Designing a minibinder against a gammaproteobacterial nucleoside deaminase

The target was a nucleoside deaminase from Gammaproteobacteria, possibly one domain of the full protein. The site was a mostly helical surface formed by two stretches far apart in sequence, with nonpolar side chains lying among charged and polar ones.

Target sequence: MQQPEQIQFSLPPWLSPFLAQQPSYLTTLEERMALVLEACAENIAHQSGGPFAAALFDQHSGELLSLGVNRVPTERLSPLHAEVVAIMLAERQLWGVSPRPSLQIVCSSEPCAMCLGAMSWAGITSLVTAASGADVEAIGFDEGDKPTTWQQKLQQRGVEVITGVAQQRAVLLLQQYQRSGGVIYNGG

Starting binder, 63 residues: GELANMSEDELHDYFVNYFTGIDEDNLEVYTEGDKVYLEFKDDNYIFIYDYDNNFLSLKYEPR

Co-folded model of the target and the binder:
Amino acid sequence: MQQPEQIQFSLPPWLSPFLAQQPSYLTTLEERMALVLEACAENIAHQSGGPFAAALFDQHSGELLSLGVNRVPTERLSPLHAEVVAIMLAERQLWGVSPRPSLQIVCSSEPCAMCLGAMSWAGITSLVTAASGADVEAIGFDEGDKPTTWQQKLQQRGVEVITGVAQQRAVLLLQQYQRSGGVIYNGG
Amino acid sequence: GELANMSEDELHDYFVNYFTGIDEDNLEVYTEGDKVYLEFKDDNYIFIYDYDNNFLSLKYEPR
């Protein structure tokens, strides 16, 4: 069997110009989530992936560290959830840095089981979400095998968890994706 | 498309039915040029629909 020596994927072409228009620092959770939801809407409108976006921030300063969007159907790589993409975009630059910044991930939706695991290995200390797991499942996506106590387990590990930020608007983005015939890619 | 031929009242009805769970009294719809704006009274989010595409963007505009 032969396989390539490198694995590559691309971010959508709209992402760089989008980022160029954003402030480097966002102070409030509402502002941080607004950036994420705006990016989610762009991903849907450009048909560049699923209806999900996530960004990493320095939790205390509000510095934007990375912005990821879902690339699963367009790159044909099932691990490329927005959270994983956001982590990958920032993590190499953070590796071995001391002191490490307190990392906040801001997600358009509750993370699936895979993304919760990825966040743990990335040392995420704050999670902020808009849409719930139920909202995501309502349009046909599978959250995976996740304990019902997942939020409490994160909090026991010292991770801040804040849910429901701009939830009503995130739900409308999920509905837009569904009505536009967006692909449901529960593991391919 | 067909949305370009609708009045603002017709567009309001269309989008109230396009989404699930919208409070119709919370949504204001108006047109400007080739775009439709969906403004919500209870927050600072605006959907912007270009007639040539479905939804193009969402914007957060604090007031």

The structures here were computed, and every effect on binding came from a prediction model's assessment of the interface, with nothing measured.

One side of the target's site ran from Glu30 to Ala45, the other from Ala166 to Arg179. The binder met it with two strands, the end of a helix and several loops. A script chose the mutations, and each mutant was built on and compared with the parent, meaning the top-ranked design at that point.

The first mutant had arginine in place of Tyr60, a binder strand residue that rested against the target's Ala34 and hydrogen bonded through its backbone to Glu38. It ranked far worse. Arg60 only grazed the target's Glu31 and Glu38, and the binder's Asp42 lost its salt bridge to the target's Arg169. New hydrogen bonds to the target's Gln176 did not compensate. Arginine might seem suited to nearby glutamates, but a flexible charged chain was probably a poor substitute for a ring covering alanine.

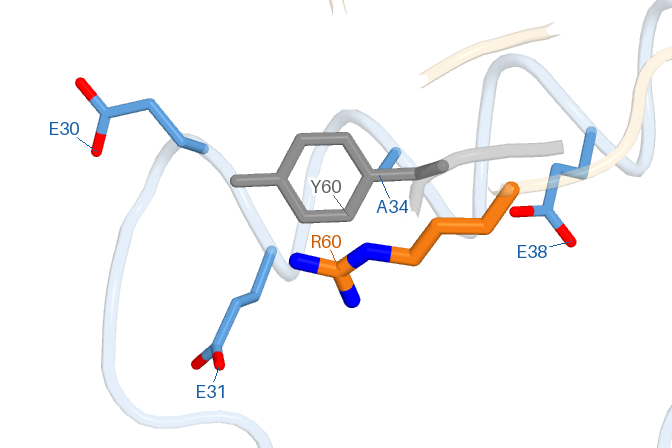
Arginine in place of Tyr60 near the target's Glu30, Glu31, Ala34 and Glu38, with the old side chain gray, the new one orange and target residues blue. Dashes in these pictures mark polar contacts in a single prediction; the text follows the consensus of the predictions, so the two can differ.

Next came aspartate in place of Asn44, a binder loop residue with no lasting contact with the target. Predicted binding improved, and this mutant became the parent. Asp44 made no lasting contact either, so the contacts did not explain the gain. Extra negative charge on a loop facing the target's Arg169 was one possible reason.

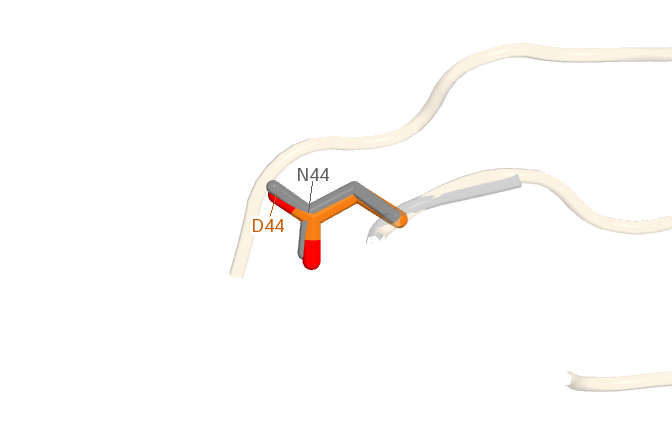
Aspartate in place of Asn44, with no target residue near enough to be drawn.

The binder's Phe40 lay against the target's Arg169 and Leu172. With glutamate in place of Phe40, predicted affinity fell sharply. Glu40 merely brushed the target's Gln168 and Leu172, and the salt bridge from the binder's Asp42 disappeared. The position probably needed nonpolar bulk to cover the leucine and the hydrocarbon part of the arginine, which a carboxylate could not supply.

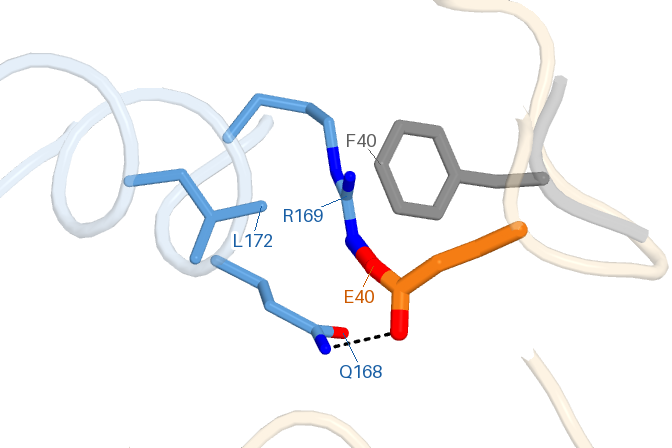
Glutamate in place of Phe40, beside the target's Gln168, Arg169 and Leu172.

A double mutant combined aspartate in place of Asn17, at the fringe of the target's Arg179, with phenylalanine in place of Tyr60, the ring on the target's Ala34. The pair was predicted to diminish binding greatly. Asp17 stayed peripheral, while Phe60 lost both the Ala34 contact and the backbone hydrogen bond. The binder's Ile22 and Tyr45 also slipped off the target's Leu172 and Leu37, respectively. Tyrosine's hydroxyl may have helped seat the ring, but neither mutation was tested alone.

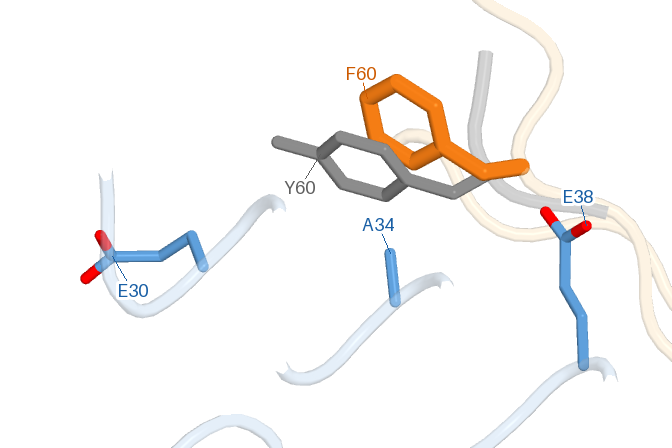
Phenylalanine in place of Tyr60, with the target's Glu30, Ala34 and Glu38.

Another mutant put tyrosine in place of Phe47, which sat on a binder strand against the target's Leu172 and Leu173. Predicted binding was greatly reduced. The model could no longer place the binder reliably, so there were no new contacts to interpret. A hydroxyl pushed against leucines would take up room and shed water without an obvious hydrogen bonding partner, a plausible cost of so small a change.

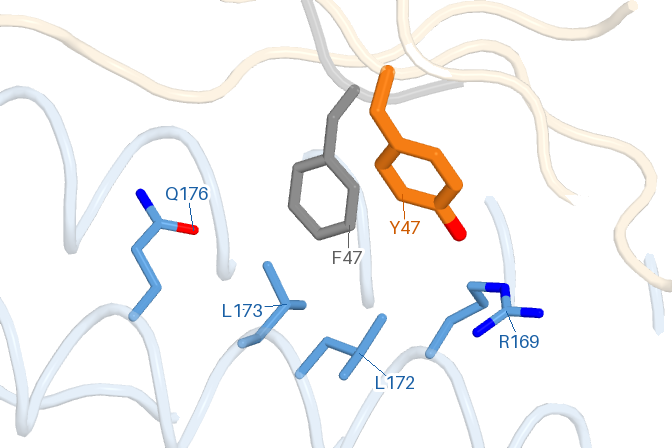
Tyrosine in place of Phe47, superimposed on the parent's pose, with the target's Arg169, Leu172, Leu173 and Gln176.

Two mutations then came together: aspartate in place of Asn26, a loop residue just reaching the target's Arg169, and arginine in place of Thr31, a strand residue with no regular target contact. The mutant ranked better, and both were carried forward in the new parent. Asp26 formed a salt bridge with Arg169 as the binder's Asp42 gave up its own, while Arg31 remained off the interface. The binder's Tyr18 and Tyr49 gained hydrogen bonds to the target's Gln176, and its Phe19 settled against Gln175. The new charge pair was the more obvious explanation, although Arg31 could have contributed.

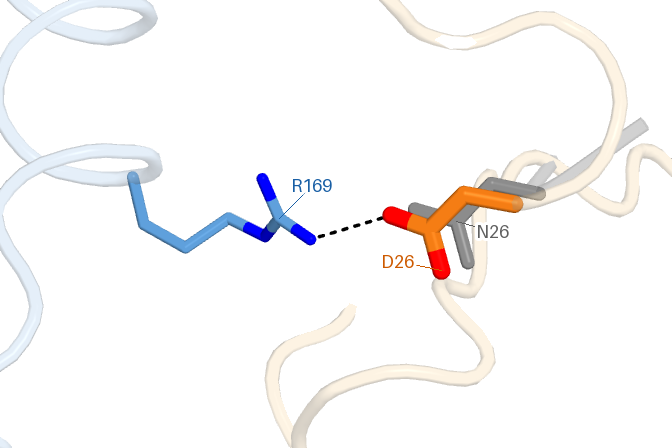
Aspartate in place of Asn26, next to the target's Arg169.

The binder's Asp43 both leaned on the target's Arg169 and formed a salt bridge with it. Glutamate in place of Asp43 ranked far worse. Glu43 kept both interactions, but the bridge from the binder's Asp26 was lost. The extra methylene may have shifted the arrangement around the arginine, suggesting that reach mattered as well as charge.

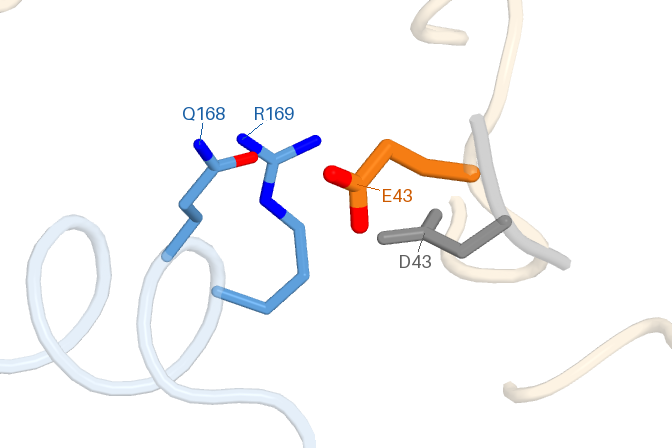
Glutamate in place of Asp43, with the target's Gln168 and Arg169.

Next door, the binder's Asp42 by now only skimmed the target's Gln168 and Arg169. Putting glutamine in place of Asp42 caused a large fall in predicted affinity. Gln42 skimmed the same residues, while the binder's Phe55 lost contact with the target's Ile44. The local contacts offered little explanation, since the mutation altered both length and charge without visibly changing them.

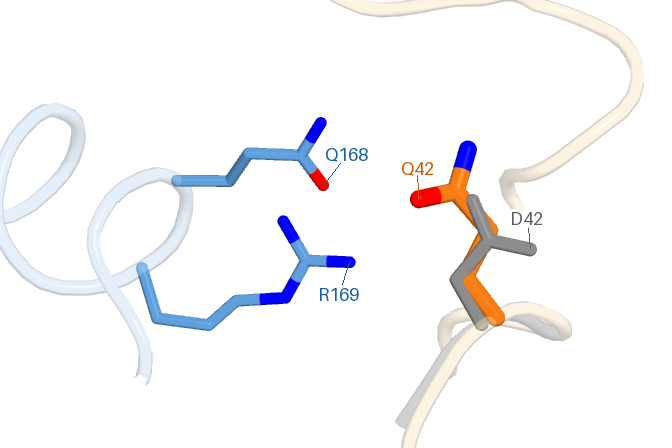
Glutamine in place of Asp42, near the target's Gln168 and Arg169.

The same lightly contacting position was then given asparagine in place of Asp42. Predicted binding was essentially unchanged, and the parent was retained. Asn42 had no persistent target contact. Since both amides removed the charge, glutamine's penalty more likely came from its length or its effect on the loop's shape.

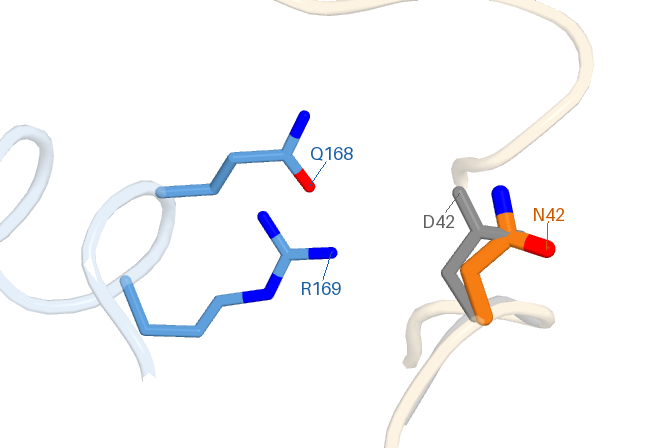
Asparagine in place of Asp42, near the target's Gln168 and Arg169.

Alanine in place of Ser57 altered a binder strand residue at the margin of the target's Ala41 and Glu42. This mutant ranked about level with the parent and was not adopted. Ala57 had the same faint contacts, so the serine hydroxyl apparently contributed little.

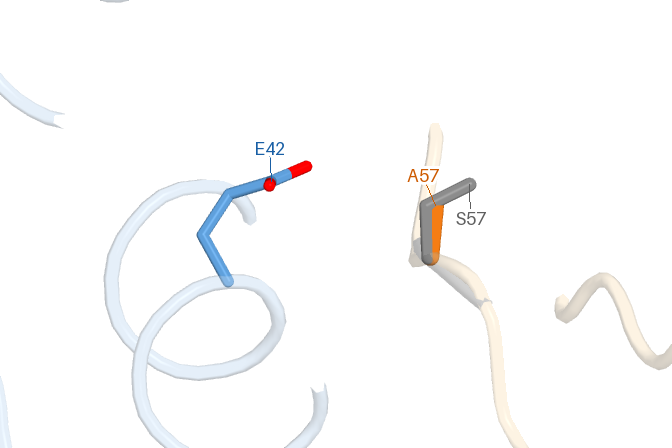
Alanine in place of Ser57, beside the target's Glu42.

The binder's Phe55 reached from a loop to both sides of the site, touching the target's Ala41, Ile44, Ala45, Leu173 and Gln176. Leucine in place of Phe55 was predicted to diminish binding substantially. Leu55 held only Ala45. The binder's Leu56 picked up contacts with Gln176, but its Tyr18 lost a hydrogen bond and its Asp26 a salt bridge. Leucine was hydrophobic but probably too small to span the space the ring had filled.

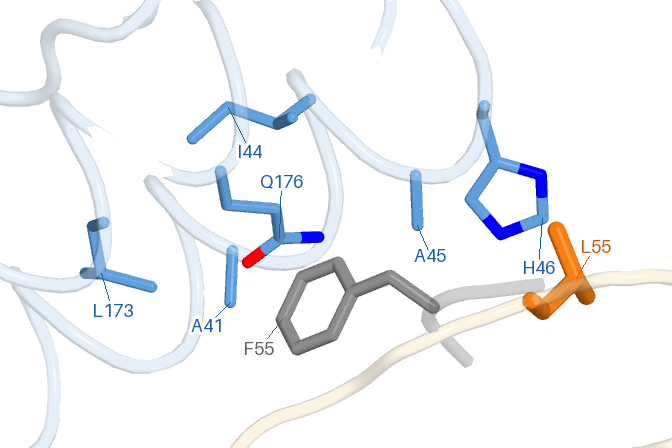
Leucine in place of Phe55, among the target's Ala41, Ile44, Ala45, His46, Leu173 and Gln176.

The following mutant paired glutamate in place of Asp26, a salt bridge partner of the target's Arg169, with lysine in place of Leu56, which lightly touched the target's Glu42 and Ala45. Predicted affinity dropped steeply. No dependable binding arrangement emerged. The longer acid might have fitted poorly at the arginine, or lysine might have disturbed the strand beside the binder's Phe55, and the two effects could not be separated.

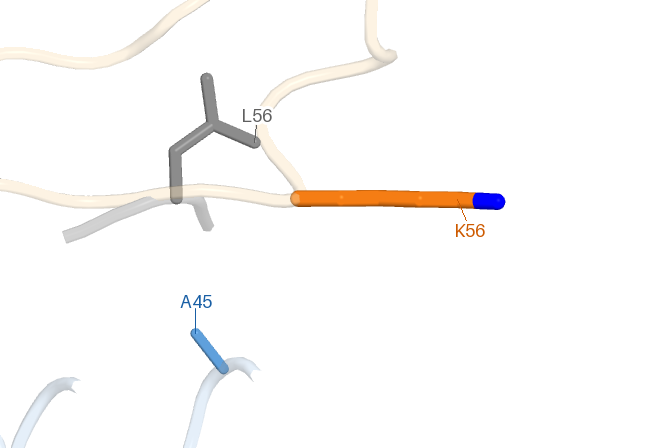
Lysine in place of Leu56, overlaid on the parent's pose, near the target's Ala45.

Phenylalanine in place of Tyr18 was tried along with arginine in place of Lys59. The binder's Tyr18 lay against the target's Gln176 and Arg179 and hydrogen bonded to the former, while Lys59 scarcely reached the target's Glu38 and Glu42. Predicted binding stayed about the same, so neither mutation was kept. Phe18 preserved the packing and traded the Gln176 hydrogen bond for one from its backbone to Arg179, which also gained a bond from the binder's Thr20. Arg59 remained marginal. The ring seemed more important than its hydroxyl, though compensation between the mutations was possible.

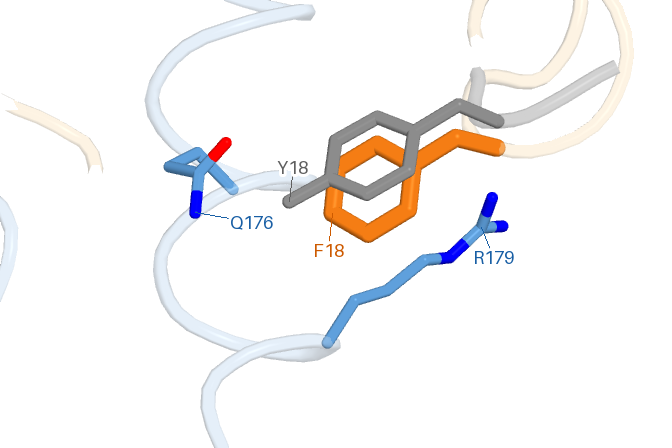
Phenylalanine in place of Tyr18, against the target's Gln176 and Arg179.

Threonine in place of Phe47 revisited the binder's ring on the target's Leu172 and Leu173. The result ranked far below the parent. Thr47 made no sustained target contact, the binder's Phe55 came off Leu173, and its Asp26 lost the salt bridge. Taken with the tyrosine mutant, this suggested that the leucines needed a side chain both large and entirely nonpolar.

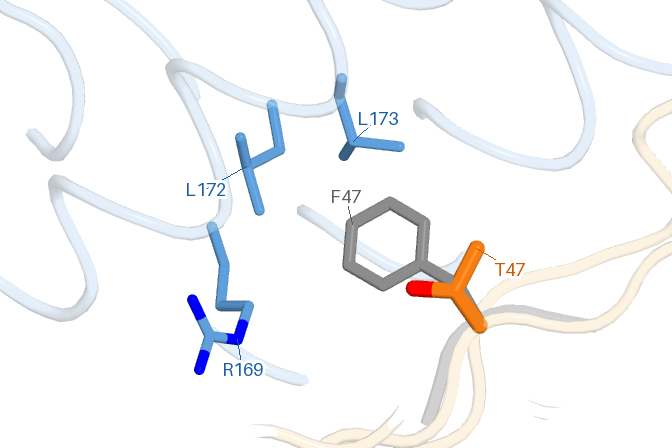
Threonine in place of Phe47, with the target's Arg169, Leu172 and Leu173.

Another pair was methionine in place of Ile22, which touched the target's Leu172, and glycine in place of Tyr45. That binder tyrosine contacted the target's Ala34, Leu37, Ala166 and Arg169, and hydrogen bonded to the backbone of Ala34. Predicted binding was severely reduced. The model found no trustworthy placement for the binder. Glycine removed a broad contact and tends to destabilize strands, making it the likelier cause, but methionine's share was unknown.

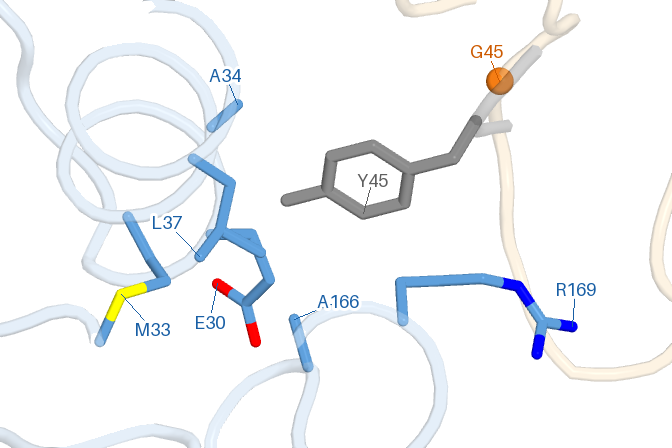
Glycine in place of Tyr45, laid over the parent's pose, with the target's Glu30, Met33, Ala34, Leu37, Ala166 and Arg169.

Leucine in place of Phe40, the ring on the target's Arg169 and Leu172, was combined with arginine in place of Lys59, at the edge of the target's Glu38 and Glu42. The mutant ranked worse. Leu40 kept Arg169 but lost Leu172, Arg59 only brushed Glu38, and the binder's Asp26 bridge disappeared. Arg59 had been tolerated in another pairing, which pointed toward leucine without proving it. The penalty was smaller than with glutamate, consistent with leucine supplying part of the ring's nonpolar cover.

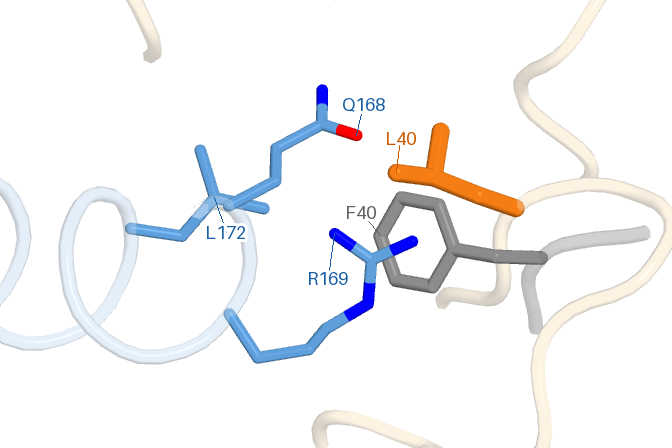
Leucine in place of Phe40, beside the target's Gln168, Arg169 and Leu172.

The best design overall carried aspartate in place of Asn26, arginine in place of Thr31 and aspartate in place of Asn44. It ranked far better than the starting binder, and its interface was predicted with confidence.

Final sequence: GELANMSEDELHDYFVNYFTGIDEDDLEVYREGDKVYLEFKDDDYIFIYDYDNNFLSLKYEPR

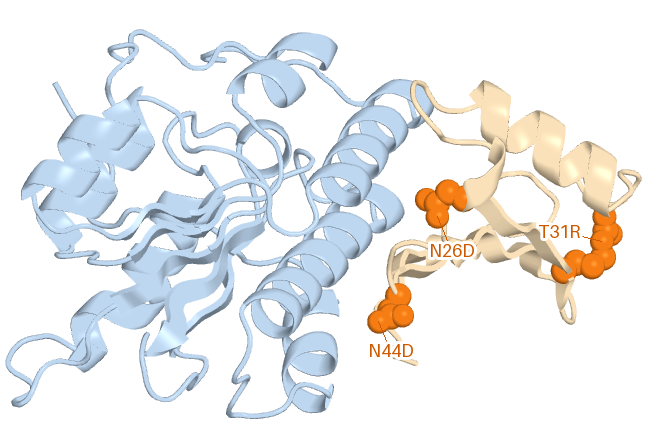
The whole final complex, with the target pale blue, the binder pale orange and the side chains that differ from the start as orange spheres.

The predictions favored large aromatic side chains over the target's nonpolar surface. On the binder, that meant phenylalanine at 40 and 47 against the target's Leu172, phenylalanine at 55 spanning both sides of the site, and probably tyrosine at 45 and 60 around the target's Ala34. Beside the target's Arg169, they favored short acids, with aspartate at binder positions 43 and 44 and, on evidence from paired mutations, at 26. The binder's Tyr18, Thr20 and Tyr49 supplied hydrogen bonds along the target's Gln175 and Gln176, although phenylalanine at 18 appeared acceptable, as did conservative changes at 57 and 59. The changes to avoid, by these predictions, were shrinking the central rings, putting charge at 40 or 60, adding a hydroxyl at 47, and lengthening the side chains at 42 or 43.